Shaping a minibinder against a bacterial peroxiredoxin

The target, a peroxiredoxin from Pseudomonadota: KKPMDFSLQQALKKGPVVLYFFPAAFTKGCTLEAHDFAEATDQFNKLGATVVGVTAGNIDQVDKFSEVECRNKFAVAADPGAKVAGEYQTQMQMNGKTLSDRTSFVIAPDGKILLSYTDRNPDAHIEKTMAAVKQYAQTHS

The starting binder, 88 residues long: SNNIFDSPEYIERQFYRAAEGAEATFVMLLNELKNGKVSREEAIEVIREVISLIREARKLARRLPSLKKEYEELIEDIREQYEKYKNQ

Backbone model:
């Protein structure tokens, strides 16, 4: 009954992956970004892309956040200690806590990073990631 | 520290990290308080961390006037988080 662990390799078999990192569940910016990605998920999926969210902050509430704010449209993975964020060089340090910045990646099935975008503004993330996915779909139809 | 990375872009990035960190830390504290998972002493220490991050954000906003509105939004976001907590 536990949420399935995210596997990037399994998701990449289906197509490109929009892997977005956010600082913590239920902050205002992270909630707005989750709503925006949830609203866009059907379009991403139609283009062959899978959306996955990742956070190291407030991870006890990640399942609730996924249900309430992401409306179960995409998976949200807990990243204890921001280990995955560290692998993607998107950690931020604050007074004994390590979280991620707000950074979105678009990753091609072969593992190539097509987009790496860090911005506080949630709306820019949907625009940038959608553009990268559309460009990939046009050249791999 | 005194380094050459005092560009507007660097200052903005440090501001956003401090601001996001402050709200994230505060939200996590509020959740722990709601669930009875933090002592009074632990909560006070976390509040000091939040204040430290807010002060850092303020210092950065004073260095770059375009961040004044963003700092005011941070303060309002913190107030909104507290109001949501109180009304639960």
């Amino acid at each position: 009954k536990k949420p399935m662990d995210f596997s990037l390799q399994q998701a990449l078999k289906k197509g490109p992956v929009v892997l977005y990192f956010f600082p913590a569940a239920f902050t205002k910016g992270c909630t707005l970004e989750a709503h925006d990605f949830a609203e866009a998920t059907d379009q991403f999926n139609k283009l062959g892309a899978t959306v996955v969210g990742v956070t190291a902050g407030n991870i006890d509430q990640v399942d609730k956040f996924s249900e309430v704010e992401c409306r179960n449209k995409f998976a949200v993975a807990a990243d204890p200690g921001a280990k995955v964020a560290g692998e993607y060089q998107t950690q931020m340090q604050m007074n004994g806590k390590t979280l991620s910045d707000r950074t979105s990646f678009v990753i091609a099935p072969d593992g190539k990073i097509l987009l790496s975008y860090t911005d506080r503004n949630p709306d820019a993330h949907i625009e940038k990631t959608m553009a990268a996915v559309k460009q990939y779909a046009q050249t791999h139809s | 520290s005194n380094n050459i990375f005092d560009s507007p872009e660097y200052i903005e990035r440090q501001f956003y990290r401090a601001a996001e960190g402050a709200e994230a830390t505060f939200v996590m504290l509020l959740n722990e308080l709601k669930n009875g998972k933090v002592s009074r002493e632990e909560a006070i220490e976390v509040i000091r961390e939040v204040i430290s991050l807010i002060r850092e954000a303020r210092k950065l906003a004073r260095r770059l006037p375009s961040l004044k509105k963003e700092y005011e939004e941070l303060i309002e976001d913190i107030r909104e988080q507290y109001e949501k907590y109180k009304n639960q």

The site is made largely of loops. On the target, Pro23, Ala24, Phe26, Thr27, Met94 and Leu99 offer surfaces for packing, Lys28, Lys97, Arg102 and Arg120 carry positive charge, and Asn58, Asp60 and Gln61 form a polar stretch. The binder meets it mainly with its first helix, helped by the other two. All structures and outcomes here are computed predictions, untested by experiment.

Replacements are always in the binder, and each trial is compared with the current lead, initially the starting design.

1. Problem: With Tyr16Phe/Ala24Val/Glu49Asp, does the binder become less sticky? Solution: No, it is predicted to be stickier, and becomes the current lead. Binder Ala24 only grazes the target, whereas Val24 packs against the target's Thr27 and Met94. Phe16 and Asp49 keep their predecessors' contacts with target Arg120 and Asn95. Better filling by valine may outweigh the loss of binder Arg17's salt bridge to target Asp101, but no replacement can be credited alone.

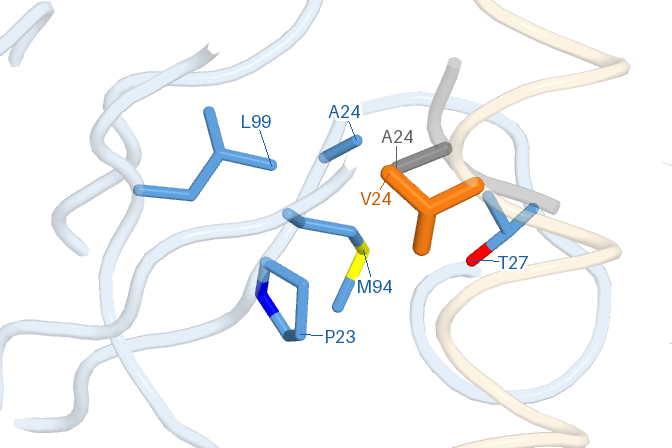
Ala24Val beside target Pro23, Thr27 and Met94, with the old side chain gray, the new one orange and target residues blue. These views use one predicted model apiece and draw its polar contacts as dashes; the text counts only contacts that most of the models share.

2. Problem: Is Glu20Arg/Glu80Gln/Gln81Gly likely to make the binder stickier? Solution: No, likely far less sticky, and the model cannot place it reliably. Glu20 forms salt bridges with target Arg102 and Arg120, which would probably repel an arginine. Glycine also removes the side chain that hydrogen-bonds to the backbone of target Phe26. Glu80 has no stable contact to lose.

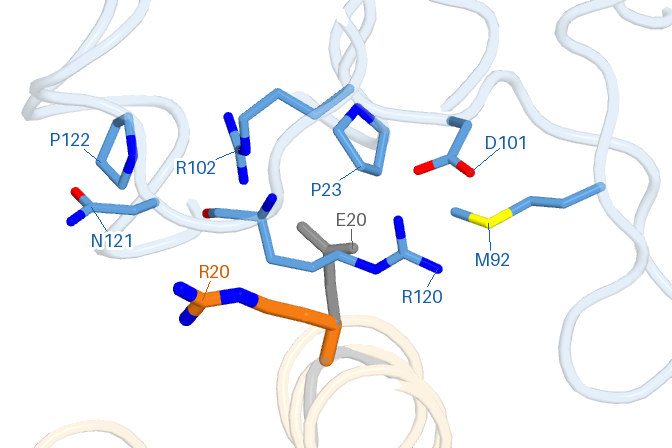
Glu20Arg, laid onto the earlier design's pose, near target Asp101, Arg102 and Arg120.

3. Problem: Is Gly21Ile/Met28Asn a gain or a loss for binding? Solution: A large predicted loss, with no dependable bound structure. Met28 lies against the target's Ala24, Gly57, Lys97 and Leu99, a largely nonpolar setting that short, polar asparagine would fill poorly. Isoleucine may also be too bulky where Gly21 just brushes target Met94.

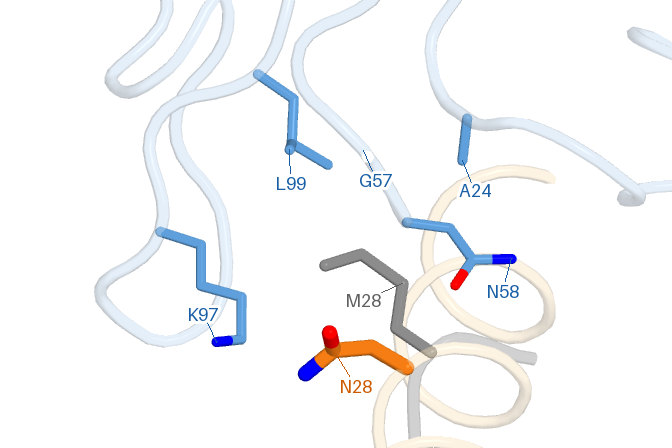
Met28Asn among target Ala24, Gly57, Lys97 and Leu99.

4. Problem: Suppose Glu32Tyr/Asp77Asn were present. Would this be a poorer binder? Solution: Yes, a far poorer one in the model, which finds no convincing placement. Glu32 makes a salt bridge with target Lys97, and Asp77 rests against target Lys28. Each replacement removes a negative charge beside a lysine, a plausible reason for the loss.

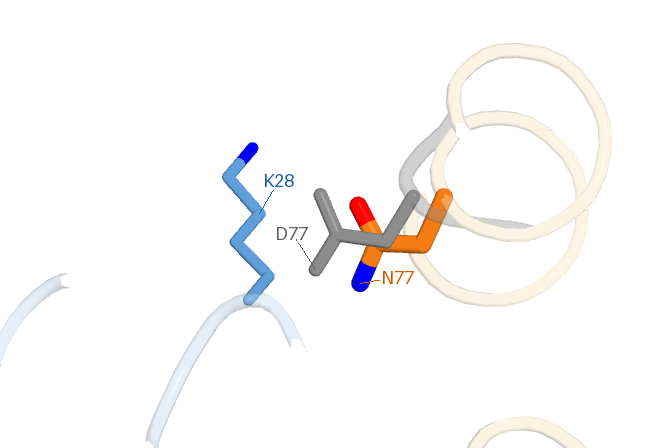
Asp77Asn next to target Lys28.

5. Problem: Is binding preserved in Glu20Gln/Glu23Asn? Solution: No, it is predicted to be reduced. Gln20 hydrogen-bonds to target Arg102 but cannot form glutamate's salt bridges. Asn23 keeps the hydrogen bond to the backbone of target Lys28, while giving up packing on that residue and target Thr27. Binder Gln81 also loses its backbone hydrogen bond. The missing charge at 20 is a reasonable suspect.

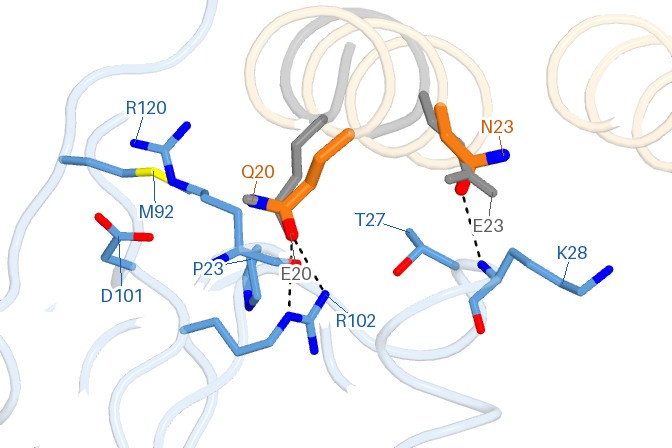
Glu20Gln/Glu23Asn with target Thr27, Lys28, Arg102 and Arg120.

6. Problem: Does Arg17Tyr/Glu23Arg leave the binder less sticky? Solution: Yes, less sticky, by prediction. Tyr17 swaps a like-charge encounter with target Arg120 for packing, which looks helpful. However, Arg23 touches only target Thr27, and its side chain cannot accept a hydrogen bond from the backbone of target Lys28 as glutamate can. Binder Glu20 also loses its salt bridge to target Arg120.

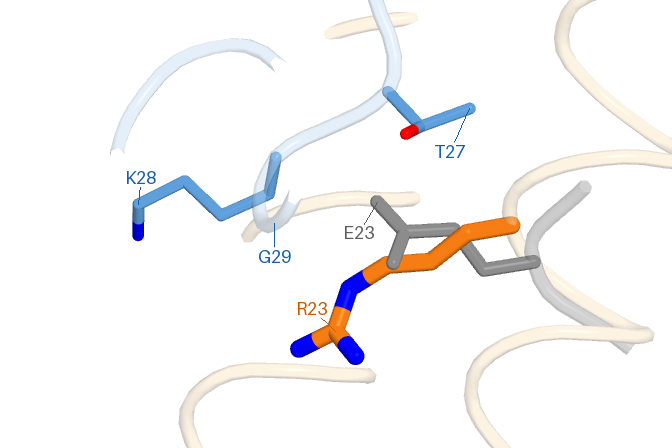
Glu23Arg beside target Thr27, Lys28 and Gly29.

7. Problem: Is Glu23Asp likely to make the binder stickier? Solution: Yes, likely stickier, and it becomes the current lead. Aspartate keeps the packing on target Thr27 and the hydrogen bond to the backbone of target Lys28, though it no longer packs against that lysine. Since no contact is added, the shorter side chain may simply hold the same bond with less flexibility to give up.

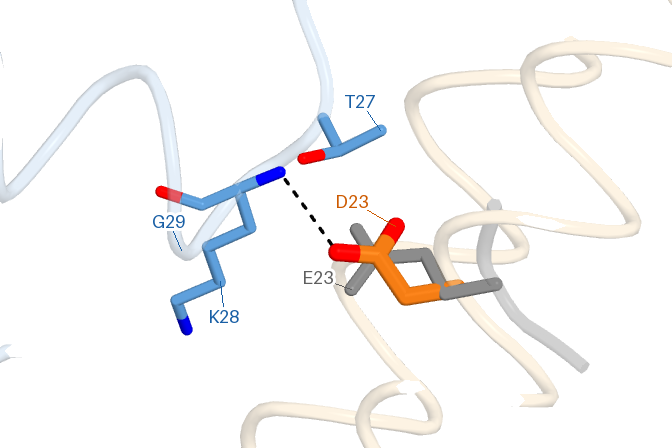
Glu23Asp beside target Thr27, Lys28 and Gly29.

8. Problem: Does Val27Leu count as a gain or a loss? Solution: A large loss, as computed. Valine sits against target Thr27, and leucine reaches target Phe26 as well. Yet binder Asp23 loses its packing on target Thr27, and binder Val24 loses target Pro23. The larger side chain may be nudging the helix out of its seat, so an extra hydrophobic contact need not help.

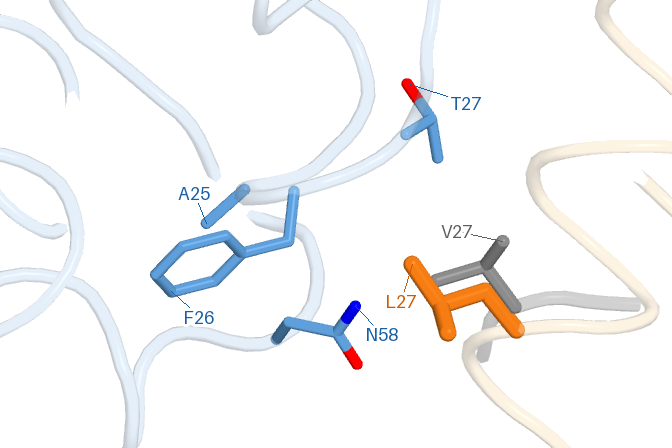
Val27Leu near target Phe26 and Thr27.

9. Problem: Suppose the binder carried Asn31Leu/Glu32Tyr. Would it bind more poorly? Solution: Yes, it is expected to be far poorer, and its position on the target is uncertain. Asn31 hydrogen-bonds to the target's Asn58, Asp60 and Gln61, which leucine's side chain cannot do. Tyrosine again removes the charge paired with target Lys97. Either could be responsible.

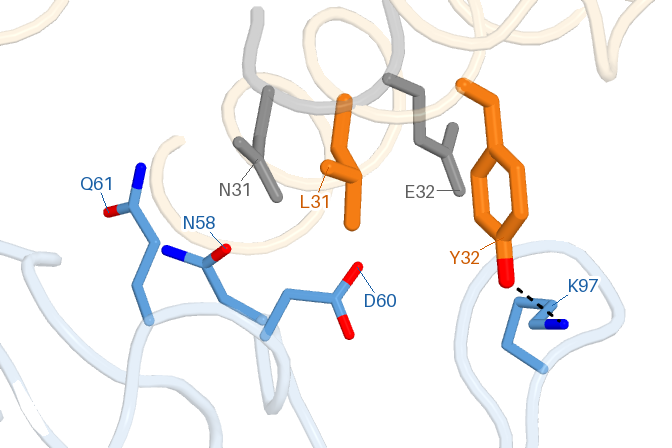
Asn31Leu/Glu32Tyr facing target Asn58, Asp60, Gln61 and Lys97.

10. Problem: Is binding preserved with Asp23Asn? Solution: Yes, essentially preserved in the prediction, and the current lead stays. Asparagine loses the packing on target Thr27 but retains the hydrogen bond to the backbone of target Lys28. This position seems to need a short acceptor more than a charge, which points to Gln20 as the trouble in trial 5.

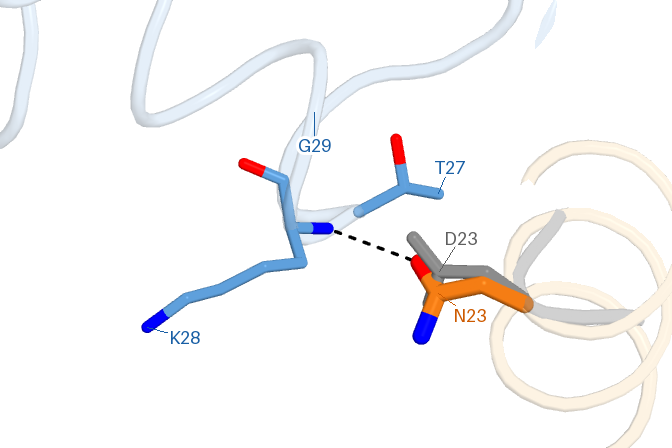
Asp23Asn beside target Thr27, Lys28 and Gly29.

11. Problem: With Val27Glu/Glu42Gln/Ser66Glu, does the binder become less sticky? Solution: Yes, far less in the model, with no trustworthy bound arrangement. Neither Glu42 nor Ser66 touches the target consistently, so suspicion falls on position 27. Glutamate puts length and charge where compact valine packs against target Thr27, though the other replacements could affect the binder's fold.

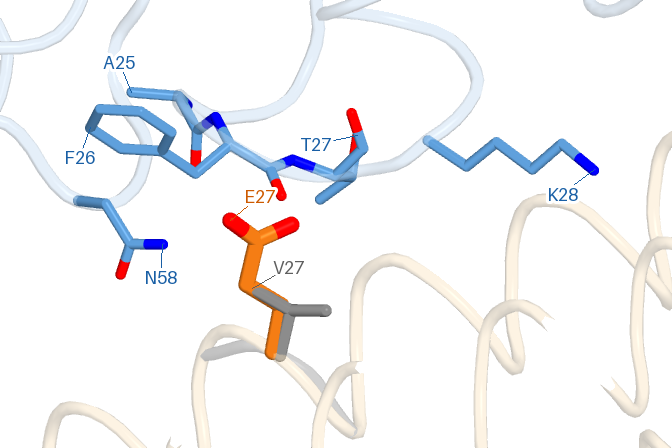
Val27Glu, laid onto the earlier design's pose, near target Phe26, Thr27 and Lys28.

12. Problem: Is Phe16Pro/Arg17Asn/Asn35Tyr likely to make the binder stickier? Solution: No, likely less sticky. Phe16 packs on target Arg120 and Asn121, whereas proline keeps only the arginine and may distort the helix. Asn17 gains a hydrogen bond to target Arg120, and position 35 switches its hydrogen bond from target Asp60 to Gln61. These apparently do not compensate for lost packing, including that of binder Glu20 and Val24.

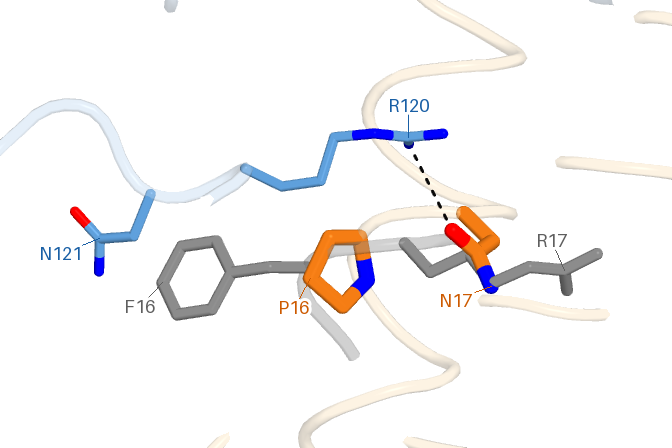
Phe16Pro/Arg17Asn beside target Arg120 and Asn121.

13. Problem: Is Arg17Met/Met28Lys/Glu73Phe a gain or a loss? Solution: A large predicted loss, without a reliable docking position. Lysine would bring positive charge into Met28's nonpolar niche, right beside target Lys97. Phenylalanine removes Glu73's salt bridge to target Lys28. Arg17 only skims target Arg120, making its replacement a less obvious cause.

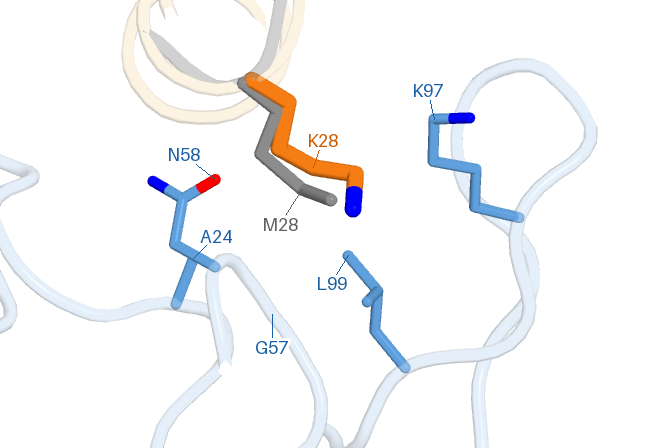
Met28Lys, laid onto the earlier design's pose, among target Ala24, Gly57, Lys97 and Leu99.

14. Problem: Suppose Thr25Ile/Glu32Phe/Asp77Asn were present. Would this be a poorer binder? Solution: Yes, far poorer, as modelled. Ile25 adds target Met94 to threonine's contact with target Asn95. Phe32 and Asn77 still touch target Lys97 and Lys28, respectively, but without negative charge, and the salt bridge at 32 is gone. As in trial 4, the lysines seem to prefer acidic partners, although crowding by isoleucine cannot be excluded.

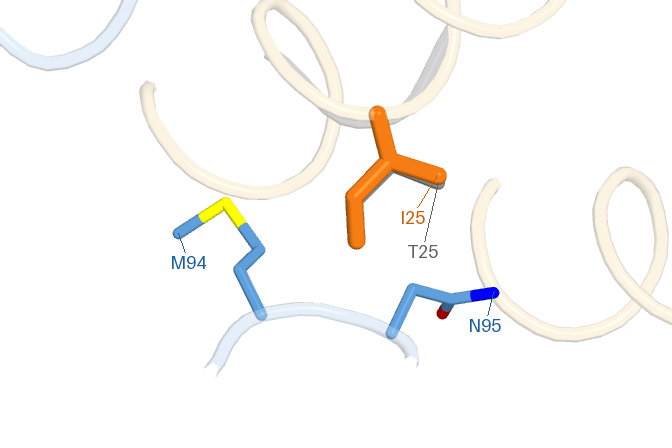
Thr25Ile beside target Met94 and Asn95.

15. Problem: Is binding preserved in Asp23Glu/Thr25Ala? Solution: No, it is predicted to be reduced. Glu23 regains packing on target Lys28 and Ala25 still touches target Asn95, but binder Glu20 and Val24 lose packing on target Arg120 and Pro23, respectively. Undoing trial 7 probably contributes, and alanine's share is unclear.

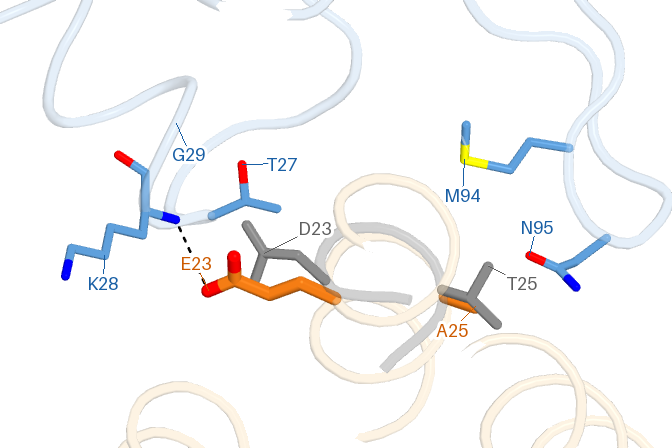
Asp23Glu/Thr25Ala with target Thr27, Lys28, Met94 and Asn95.

16. Problem: Does Asp23Asn/Gln81His make the binder less sticky? Solution: No, it is computed to be stickier, and becomes the current lead. Asn23 keeps the backbone hydrogen bond and now packs on target Lys28 instead of Thr27. His81, like glutamine, hydrogen-bonds to the backbone of target Phe26. Binder Glu70 gains a salt bridge to target Lys28, though it also nears the like-charged target Asp123. Since Asp23Asn alone is neutral, histidine or the pairing probably supplies the gain.

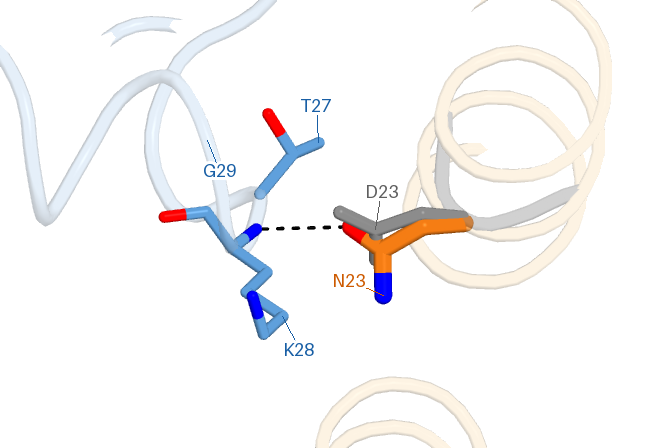
Asp23Asn with target Thr27, Lys28 and Gly29.

17. Problem: Is Glu20Asp/Thr25Ala likely to make the binder stickier? Solution: Yes, likely stickier, and it becomes the current lead. Asp20 keeps the salt bridges to target Arg102 and Arg120 while no longer sitting close to the negative target Asp101. Ala25 only brushes target Met94 and Asn95, and binder Arg13 gains a hydrogen bond to the backbone of target Thr118. Relief of repulsion is an attractive explanation, but the replacements are not separated.

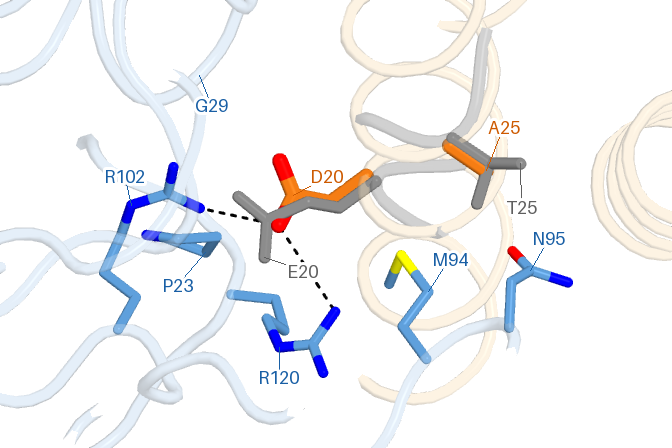
Glu20Asp/Thr25Ala with target Met94, Asn95, Arg102 and Arg120.

The design from trial 17 is the best overall, predicted to bind far better than the start, with a confidently modelled interface. It carries Tyr16Phe/Glu20Asp/Glu23Asn/Ala24Val/Thr25Ala/Glu49Asp/Gln81His.

Its sequence: SNNIFDSPEYIERQFFRAADGANVAFVMLLNELKNGKVSREEAIEVIRDVISLIREARKLARRLPSLKKEYEELIEDIREHYEKYKNQ

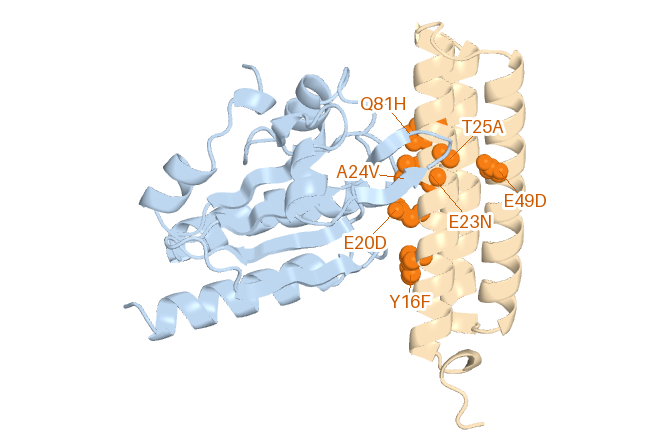
The final complex, with the target pale blue, the binder pale orange and side chains that differ from the start as orange spheres.

What does this target want? The predictions favor a first helix with a closely fitted nonpolar face: binder Val24 against target Pro23, Thr27 and Met94, Val27 against target Thr27, and Met28 reaching target Ala24 and Leu99. Binder Phe16 adds packing on target Arg120 and Asn121.

Around that face, they favor acids opposite the target's positive charges: Asp20 for target Arg102 and Arg120, Glu32 for target Lys97, and Glu70, Glu73 and Asp77 for target Lys28. Hydrogen bonds complete the fit, with a short acceptor at binder position 23 and histidine at 81 meeting the target's backbone, and binder Asn31 meeting target Asn58 and Asp60.

The predictions argue against a longer side chain at binder position 27, polar or charged ones at 28, arginine at 23, proline at 16, leucine at 31, and removing the negative charge at 20, 32, 73 or 77. Only the warning about position 27 rests on a lone replacement, and the others are inferred from combinations.